The target was xanthine dehydrogenase from Bacillaceae.

Target sequence: MLTIIDEMLRCDREAKKGILATIINVQGSTYQKEGAKCFQAEDGGLIGLLSGGCVESDIIEHGREVLASGIPKTIHYDFRDEGDQIWGLGVGCNGALDIFIELYDPAVQPEKCDYIKKVFTAKSPFSIATITKAENPKTLGEKWIVNNEQEEIFGGSFSLPDNVRKRKPMLTALNAETEIFLDYIDPVPELIIFGAGPDALPLVRTVKNLGWTVKVADHRPGFVTKENFPIADELFHARLGEKPNVSLHENAFAVIMSHHFEQDQAMLGFLLQSNIRYIGVLGPSKRTKQLLKPLLDRHTVESLRLDRIYSPVGIDIGAKSPEEIALSMAAELINIYRSGNAVHLKETKGESLINDSNETKLHVLAT

Starting minibinder sequence: MSDEEKAKLIKEIRQFYLRVWIQDVHLGGDDADLTDDELYEKAREALLKELGIDVSFEEFKNALEN

This is the structural model for those sequences.
């Protein structure tokens, strides 16, 4: 999403148009799923992969037709029926895709293009309904945009079906002649680190490598600097115990690691009064209990929602080095974000490497 | 030595002991249960023992605020 946005912004500045391609239907195993996107400016390269290289050249060729006509089109690719003969791949491409290709032209449709960019950069989820099949080809690509509160913010000429509330990408019919693709745009995850000591840098690097937004706050102006954190997205300074000017969204993640007791206590109080979904605290649980004491005097346990506190922060993988500890913390962040189970895949997805006939052979060899 | 050089060394030795403490939390080592003040005192004692720099506990803590 972010690299597509950069290219769209370049198109806006240079008065260029492009094409946006979206997977609207998937059958079987594919490289990407419904809602995945790629973009190509008329004078640029393809941004994003939908098929892992299988059909990207064909998408580009159809995109030239859309650039010329302005009329969106849906292209069907089936690797199951023709993969051995035409595509010759078989690796990760044993399925079928429907891809909707549409014009991106900010000179002709400035409001639509502005809302698309707003949705792709938003910090809250949005839904986009796009007409992908219709009797009148001029209605193809028309969009209706709904915010997280289910309020219409753009378009709005028809009633959305009840399945818009399922919060997942899906193709659905409005009537016998008209289909829409309901796209669910979930924002890039955000990590806010409260503590800018040298031990924070491996965490910043690791989480940035995941594609997350990373912000760093500290009360020590010599710590929270661009020189120390060149790849952090934002840096925040506030005096000891004071609330930094950082926005907390309910889908954000926070880690407390300043290792200054009064500061960590103040930041924990700030975070517990917000709707943030995750609070990691570096250090032993005994210390975190001490941090909590004054908050428990003023609030009920239920109102604080303490189950979102992870202390010590991280997955227990025997991490030792600063880089391994950063991976331990990042793995916990991913596990919470993706609702994972944090166990060995061999125990949940693996099969026995030994069948019944081989058990007899192994017993004879072991004697 | 200058006040600035002393403050830099205080920050460096505190960072070393902080890293050991974090490791012990993950691995179950002896320092895992140190309080913040106990960690500072351990680092301050090492500053004297290893580098010959004698600072008060309050001077040590104040140097960490910059």
């Amino acid at each position: 999403m972010l690299t597509i946005i950069d290219e769209m912004l370049r198109c806006d500045r240079e008065a260029k148009k492009g094409i946006l391609a979206t997977i609207i239907n998937v059958q079987g195993s594919t490289y990407q799923k419904e809602g995945a996107k790629c973009f190509q400016a008329e004078d640029g390269g393809l941004i994003g992969l939908l098929s892992g290289g299988c059909v990207e050249s064909d998408i580009i060729e159809h995109g030239r037709e859309v650039l010329a006509s302005g009329i969106p089109k849906t292209i069907h690719y089936d690797f199951r029926d023709e993969g051995d003969q035409i595509w010759g791949l078989g690796v990760g491409c044993n399925g079928a895709l429907d891809i909707f290709i549409e014009l991106y032209d900010p000179a002709v449709q400035p409001e639509k293009c502005d809302y698309i960019k707003k949705v792709f950069t938003a910090k809250s989820p949005f839904s986009i309904a796009t007409i992908t099949k219709a009797e009148n080809p001029k209605t193809l690509g028309e969009k209706w945009i709904v915010n997280n509160e289910q309020e219409e913010i753009f378009g709005g000429s028809f009633s959305l079906p009840d399945n818009v509330r399922k919060r997942k990408p899906m193709l659905t019919a409005l009537n016998a002649e008209t289909e829409i693709f309901l796209d669910y745009i979930d924002p890039v995850p955000e990590l806010i680190i409260f503590g800018a000591g040298p031990d924070a840098l491996p965490l910043v690097r690791t989480v940035k490598n995941l594609g997350w937004t990373v912000k760093v706050a500290d009360h020590r102006p010599g710590f929270v600097t661009k020189e120390n954190f060149p790849i952090a997205d934002e840096l925040f300074h506030a005096r000891l115990g004071e609330k930094p000017n950082v926005s907390l969204h309910e889908n954000a993640f926070a880690v407390i690691m300043s290792h200054h007791f009064e500061q960590d206590q103040a930041m924990l109080g700030f975070l517990l009064q917000s709707n943030i979904r995750y609070i990691g605290v570096l250090g032993p649980s005994k210390r975190t209990k001490q941090l909590l004491k004054p908050l428990l005097d003023r609030h009920t346990v239920e109102s604080l929602r303490l189950d979102r506190i992870y202390s010590p922060v991280g997955i227990d993988i025997g991490a030792k080095s600063p880089e391994e500890i950063a991976l331990s913390m990042a793995a916990e962040l991913i596990n919470i974000y993706r609702s994972g189970n944090a166990v060995h895949l061999k125990e949940t997805k693996g099969e026995s490497l030994i069948n019944d006939s081989n058990e007899t052979k192994l017993h004879v060899l072991a004697t | 030595m200058s006040d600035e050089e002393k403050a830099k060394l205080i920050k460096e030795i505190r960072q070393f002991y902080l890293r050991v403490w974090i490791q012990d939390v993950h691995l179950g080592g002896d320092d895992a249960d140190l309080t913040d003040d106990e960690l500072y005192e351990k680092a301050r004692e090492a500053l004297l023992k290893e580098l010959g720099i004698d600072v008060s506990f309050e001077e040590f803590k104040n140097a960490l605020e910059n």

All structures and changes in binding described here came from calculation, not from experiment.

## Trial 1: positions 26 and 40

Tyrosine in place of His26 and asparagine in place of Tyr40 gave a binder that scored above the starting design, which had no reliably predicted pose. Tyr26, on the binder's first helix, lay against target Ile325 and hydrogen-bonded to the backbone of target Val313. Asn40, on the second helix, made no lasting contact. Tyr26 was thus the likelier contributor, although the edits were not separated. This variant became the reference, the best design so far.

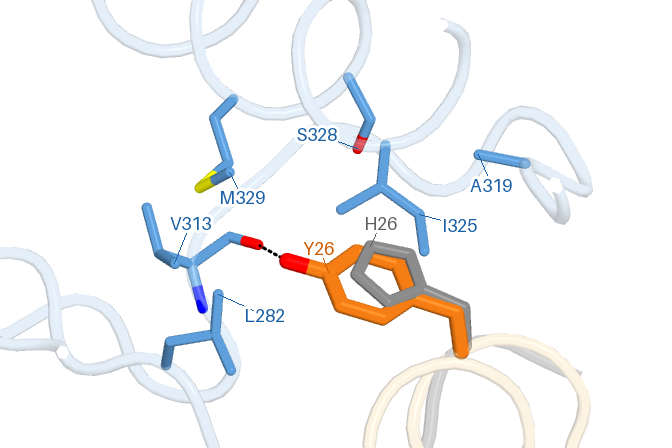
Tyrosine (orange) in place of binder His26 (gray), with target residues including Val313 and Ile325 in blue. Dashes in these pictures mark polar contacts in a single prediction; the text follows the consensus of the predictions, so the two can differ.

## Trial 2: positions 18 and 65

With methionine in place of Leu18 and glutamine in place of Glu65, the binder was predicted to bind worse than the reference. Leu18, on the first helix, had rested against target His259, while Glu65, on the third, had hydrogen-bonded to target His219 and His260. A neutral amide may have suited those histidines less well, but the variant's placement was too uncertain to tell.

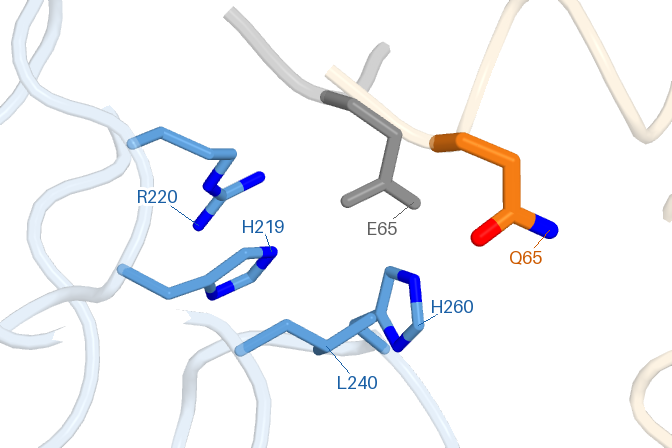
Glutamine in place of binder Glu65, near target His219 and His260.

## Trial 3: positions 18 and 22

Alanine in place of Leu18, together with glutamate in place of Ile22, was disfavored by the calculation. In the reference, Ile22 reached from the first helix to target Asp199, His259, Leu282 and Ile325. The variant had no dependable pose. Burying a carboxylate beside an aspartate and two aliphatic side chains was a plausible cost, though Leu18 was shortened at the same time.

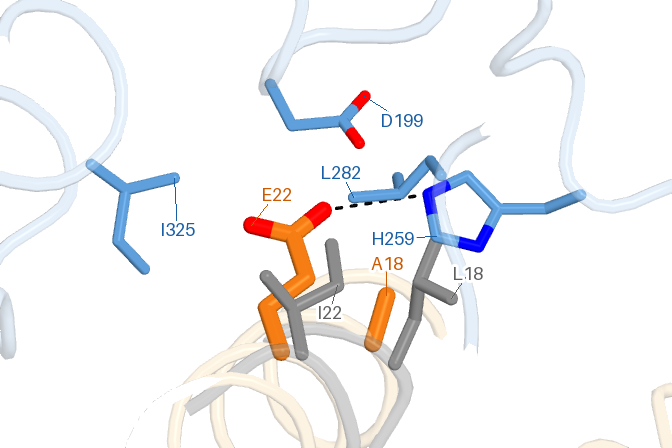
Alanine and glutamate in place of binder Leu18 and Ile22, with target Asp199, His259, Leu282 and Ile325.

## Trial 4: positions 19 and 65

A variant with leucine in place of Arg19 and proline in place of Glu65 scored far below the reference, and could not be placed reliably. Arg19, on the first helix, had leaned on target Pro322. Proline could not reproduce the side-chain hydrogen bonds of Glu65 and may also have distorted the end of the third helix.

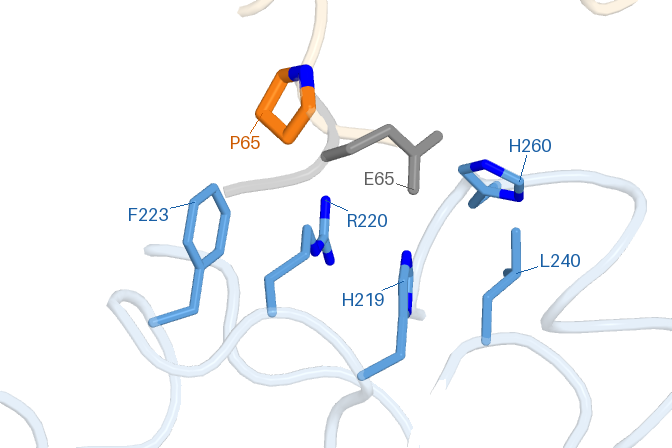
Proline in place of binder Glu65, near target His219, Arg220 and His260.

## Trial 5: positions 23 and 62

Aspartate in place of both Gln23 and Asn62 was strongly disfavored. Gln23, on the first helix, had lain against target Lys320, whereas Asn62, on the third, had no regular partner. An acid near a lysine might have seemed attractive, yet no clear binding mode emerged. Aspartate's short reach and weak preference for helices offered possible explanations.

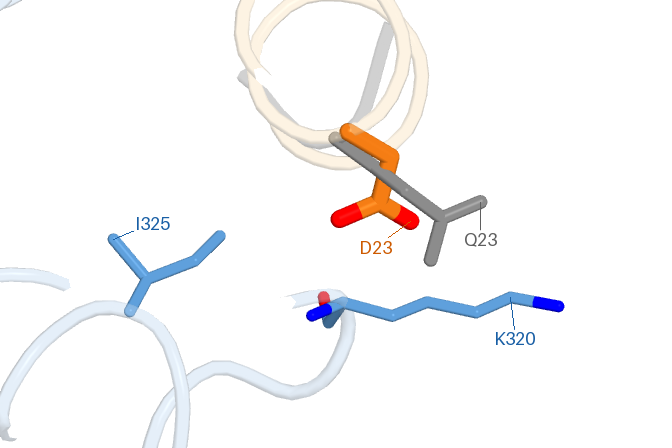
Aspartate in place of binder Gln23, with target Lys320 and Ile325.

## Trial 6: positions 15 and 26

Glutamate in place of Gln15 and histidine in place of Tyr26 led to worse predicted binding. Gln15, on the first helix, had contacted target Pro198, and Tyr26 had engaged target Val313 and Ile325. Like the starting design, which also carried His26, the variant lacked a trustworthy pose. This suggested that the shorter imidazole could not stand in for the phenol.

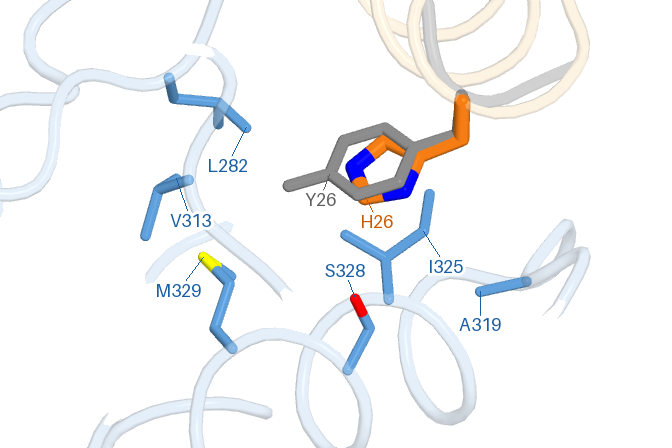
Histidine in place of binder Tyr26, near target Leu282, Val313 and Ile325.

## Trial 7: positions 18 and 47

With alanine in place of Leu18 and phenylalanine in place of Leu47, the design scored far above the reference and replaced it. The binder shifted: where Leu18 had met target His259, Ala18 sat against target Asp199. Binder Arg14 moved its hydrogen bond from the backbone of target His259 to that of Gly222, and gained contacts with target Pro198 and Phe223. Binder Trp21 lost touch with target Pro284, as did binder Ile22 with target Leu282.

The small alanine may have allowed the helix to reseat. Position 47, on the second helix, had no persistent target contact before or after, but could have acted through the fold. Since trial 3 also contained Ala18, the accompanying edit evidently mattered.

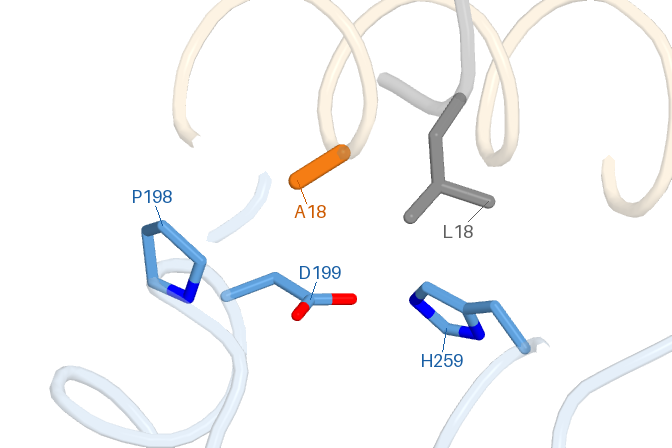
Alanine in place of binder Leu18, with target Pro198, Asp199 and His259.

## Trial 8: positions 27 and 65

The binder with phenylalanine in place of Leu27 and lysine in place of Glu65 was predicted to bind far worse than the new reference. Leu27, on the first helix, had rested on target Lys320, and Glu65 by now only grazed target Arg220. Crowding by the ring or repulsion between lysine and arginine was conceivable, but no firm pose was available to distinguish them.

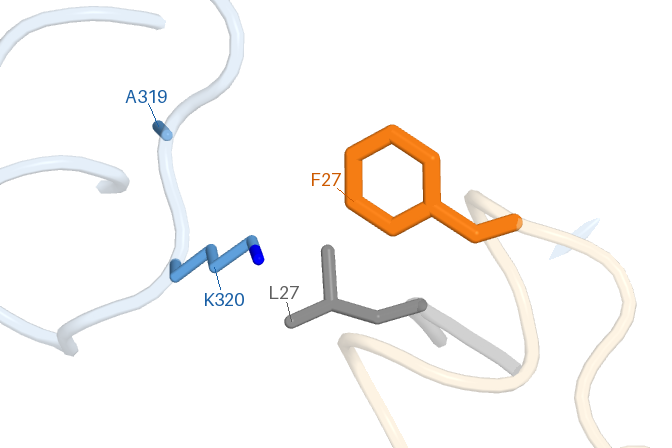
Phenylalanine in place of binder Leu27, overlaid on the reference pose beside target Ala319 and Lys320.

## Trial 9: positions 38 and 50

Glutamine in place of both Glu38 and Glu50 scored far below the reference and left the pose uncertain. Neither glutamate, both on the second helix, had consistently touched the target, so the contacts did not explain the result.

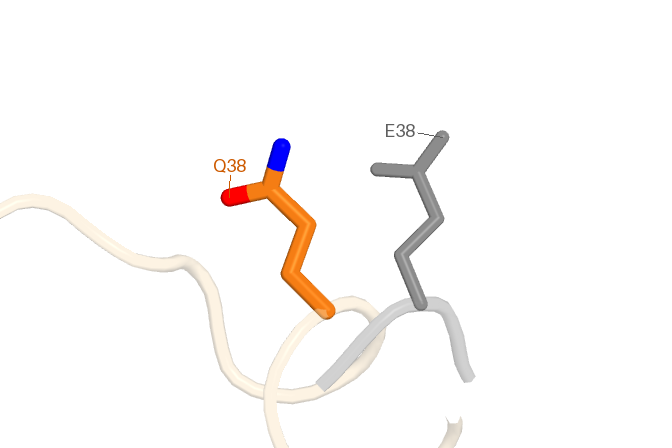
Glutamine in place of binder Glu38, with no target residue near enough to be drawn.

## Trial 10: positions 17 and 63

Phenylalanine was put in place of Tyr17 and glycine in place of Ala63, and the calculation strongly disfavored the pair. Tyr17, on the first helix, had only brushed target His259, as Ala63, on the third, had brushed target Phe223. Such marginal contacts hardly accounted for the loss of a defined pose, though glycine may have loosened its helix.

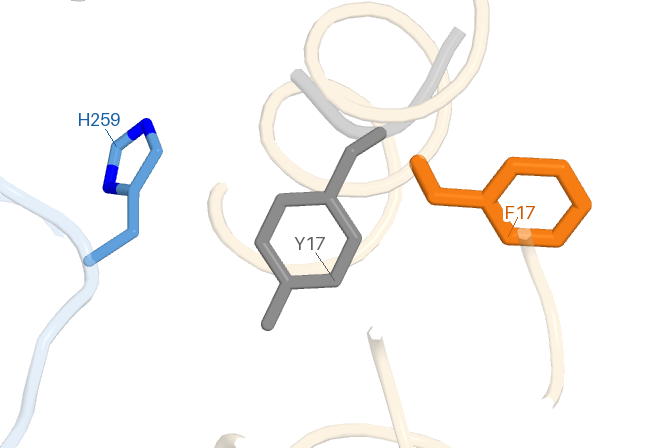
Phenylalanine in place of binder Tyr17, overlaid on the reference pose near target His259.

## Trial 11: positions 14 and 63

Glycine in place of Arg14, with phenylalanine in place of Ala63, scored below the reference. Gly14 kept only faint contact with target Pro198 and Phe223 and lacked the hydrogen bond to target Gly222. Phe63, despite its size, still only skimmed target Phe223.

Elsewhere, binder Ile10 reached target Phe223, and binder Tyr17 hydrogen-bonded to the backbone of target His259. However, binder Tyr26 lost its contact with target Gly283 and its bond to Val313, and binder Asp33 lost its salt bridge to target Lys286. The losses apparently outweighed the gains.

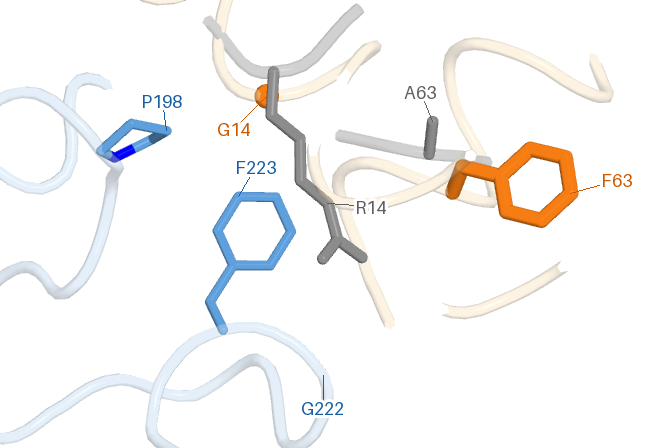
Glycine and phenylalanine in place of binder Arg14 and Ala63, with target Pro198, Gly222 and Phe223.

## Trial 12: positions 22 and 65

With glutamate in place of Ile22 and lysine in place of Glu65, predicted binding was far worse, and the pose was unresolved. Ile22 had nestled against target Asp199 and Ile325, while Glu65 had lightly touched target Arg220. Each edit would have brought like charges together, so either could have been responsible.

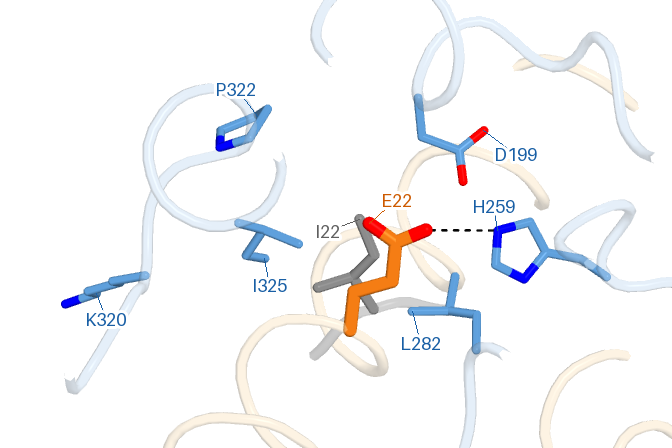
Glutamate in place of binder Ile22, near target Asp199, Leu282 and Ile325.

## Trial 13: positions 10 and 40

Threonine in place of Ile10 and tyrosine in place of Asn40 were favored by the calculation, and both entered the reference. Position 10, on the first helix, had no stable target contact in either form. Tyr40, the starting residue restored, added only a glancing contact with target His260, too little to explain the gain.

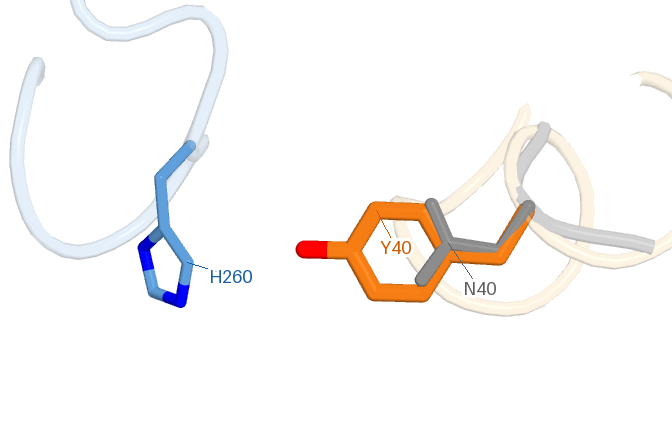
Tyrosine in place of binder Asn40, beside target His260.

## Trial 14: positions 26 and 64

A design with phenylalanine in place of Tyr26 and glycine in place of Leu64 scored far below the reference and had no convincing pose. Tyr26 had fitted among target Leu282, Gly283, Pro312 and Ile325 and hydrogen-bonded to the Val313 backbone. Leu64, on the third helix, had bonded through its backbone to target Arg220. Losing the tyrosine hydroxyl was a plausible cause, as was fraying of the helix at glycine.

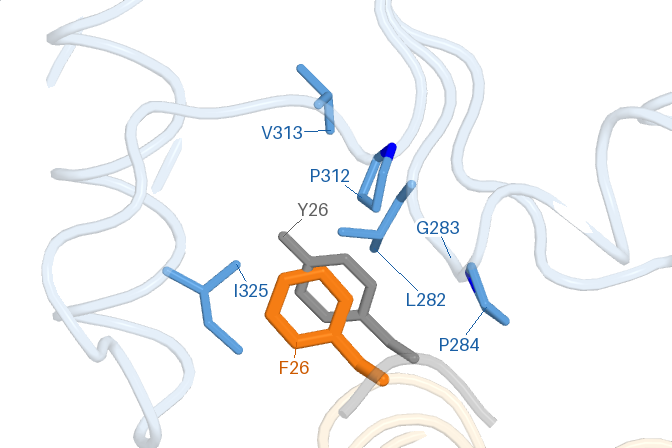
Phenylalanine in place of binder Tyr26, among target Leu282, Gly283, Pro312, Val313 and Ile325.

## What the predictions favored

The best design came from trial 13 and was predicted to bind far better than the start, with a confidently modelled interface. It carried threonine in place of Ile10, alanine in place of Leu18, tyrosine in place of His26 and phenylalanine in place of Leu47.

Final sequence: MSDEEKAKLTKEIRQFYARVWIQDVYLGGDDADLTDDELYEKAREAFLKELGIDVSFEEFKNALEN

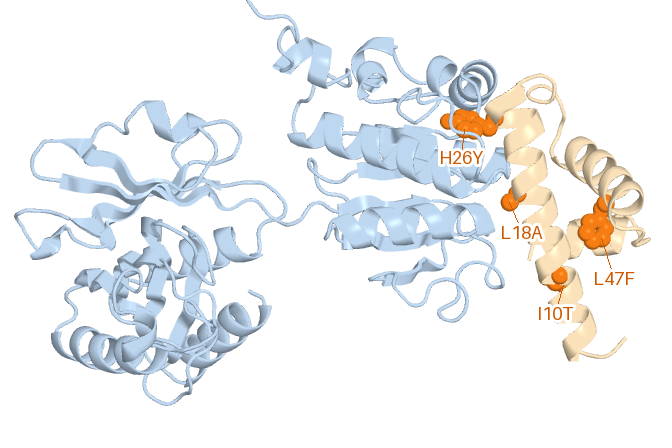
The final complex, with the target pale blue, the binder pale orange and side chains that differ from the start as orange spheres.

The binder's first helix carried most of the interface. The predictions favored tyrosine at 26, offering a ring to a nonpolar patch and a hydroxyl to the target backbone, with an aliphatic side chain at 22 and, alongside Phe47, a small one at 18. Arg14 combined reach with hydrogen bonding near target Gly222, while Gln15 and Leu27 met target Pro198 and Lys320, respectively. Trp21, never edited, laid its broad ring against target His259, Leu282, Gly283 and Arg287.

Polar contacts completed the site. Binder Asp33 engaged target Lys286 and Gln290, binder Asp36 met target His260 and Phe261, and the backbone of binder Leu64 and Asn66 bonded to target Arg220 and Gly222.

The predictions disfavored designs with acids at 22 or 23, histidine or phenylalanine at 26, glycine in the helices, or replacements for Glu65 or the Glu38 and Glu50 pair. Because edits always came in twos, each single-position preference remained an inference.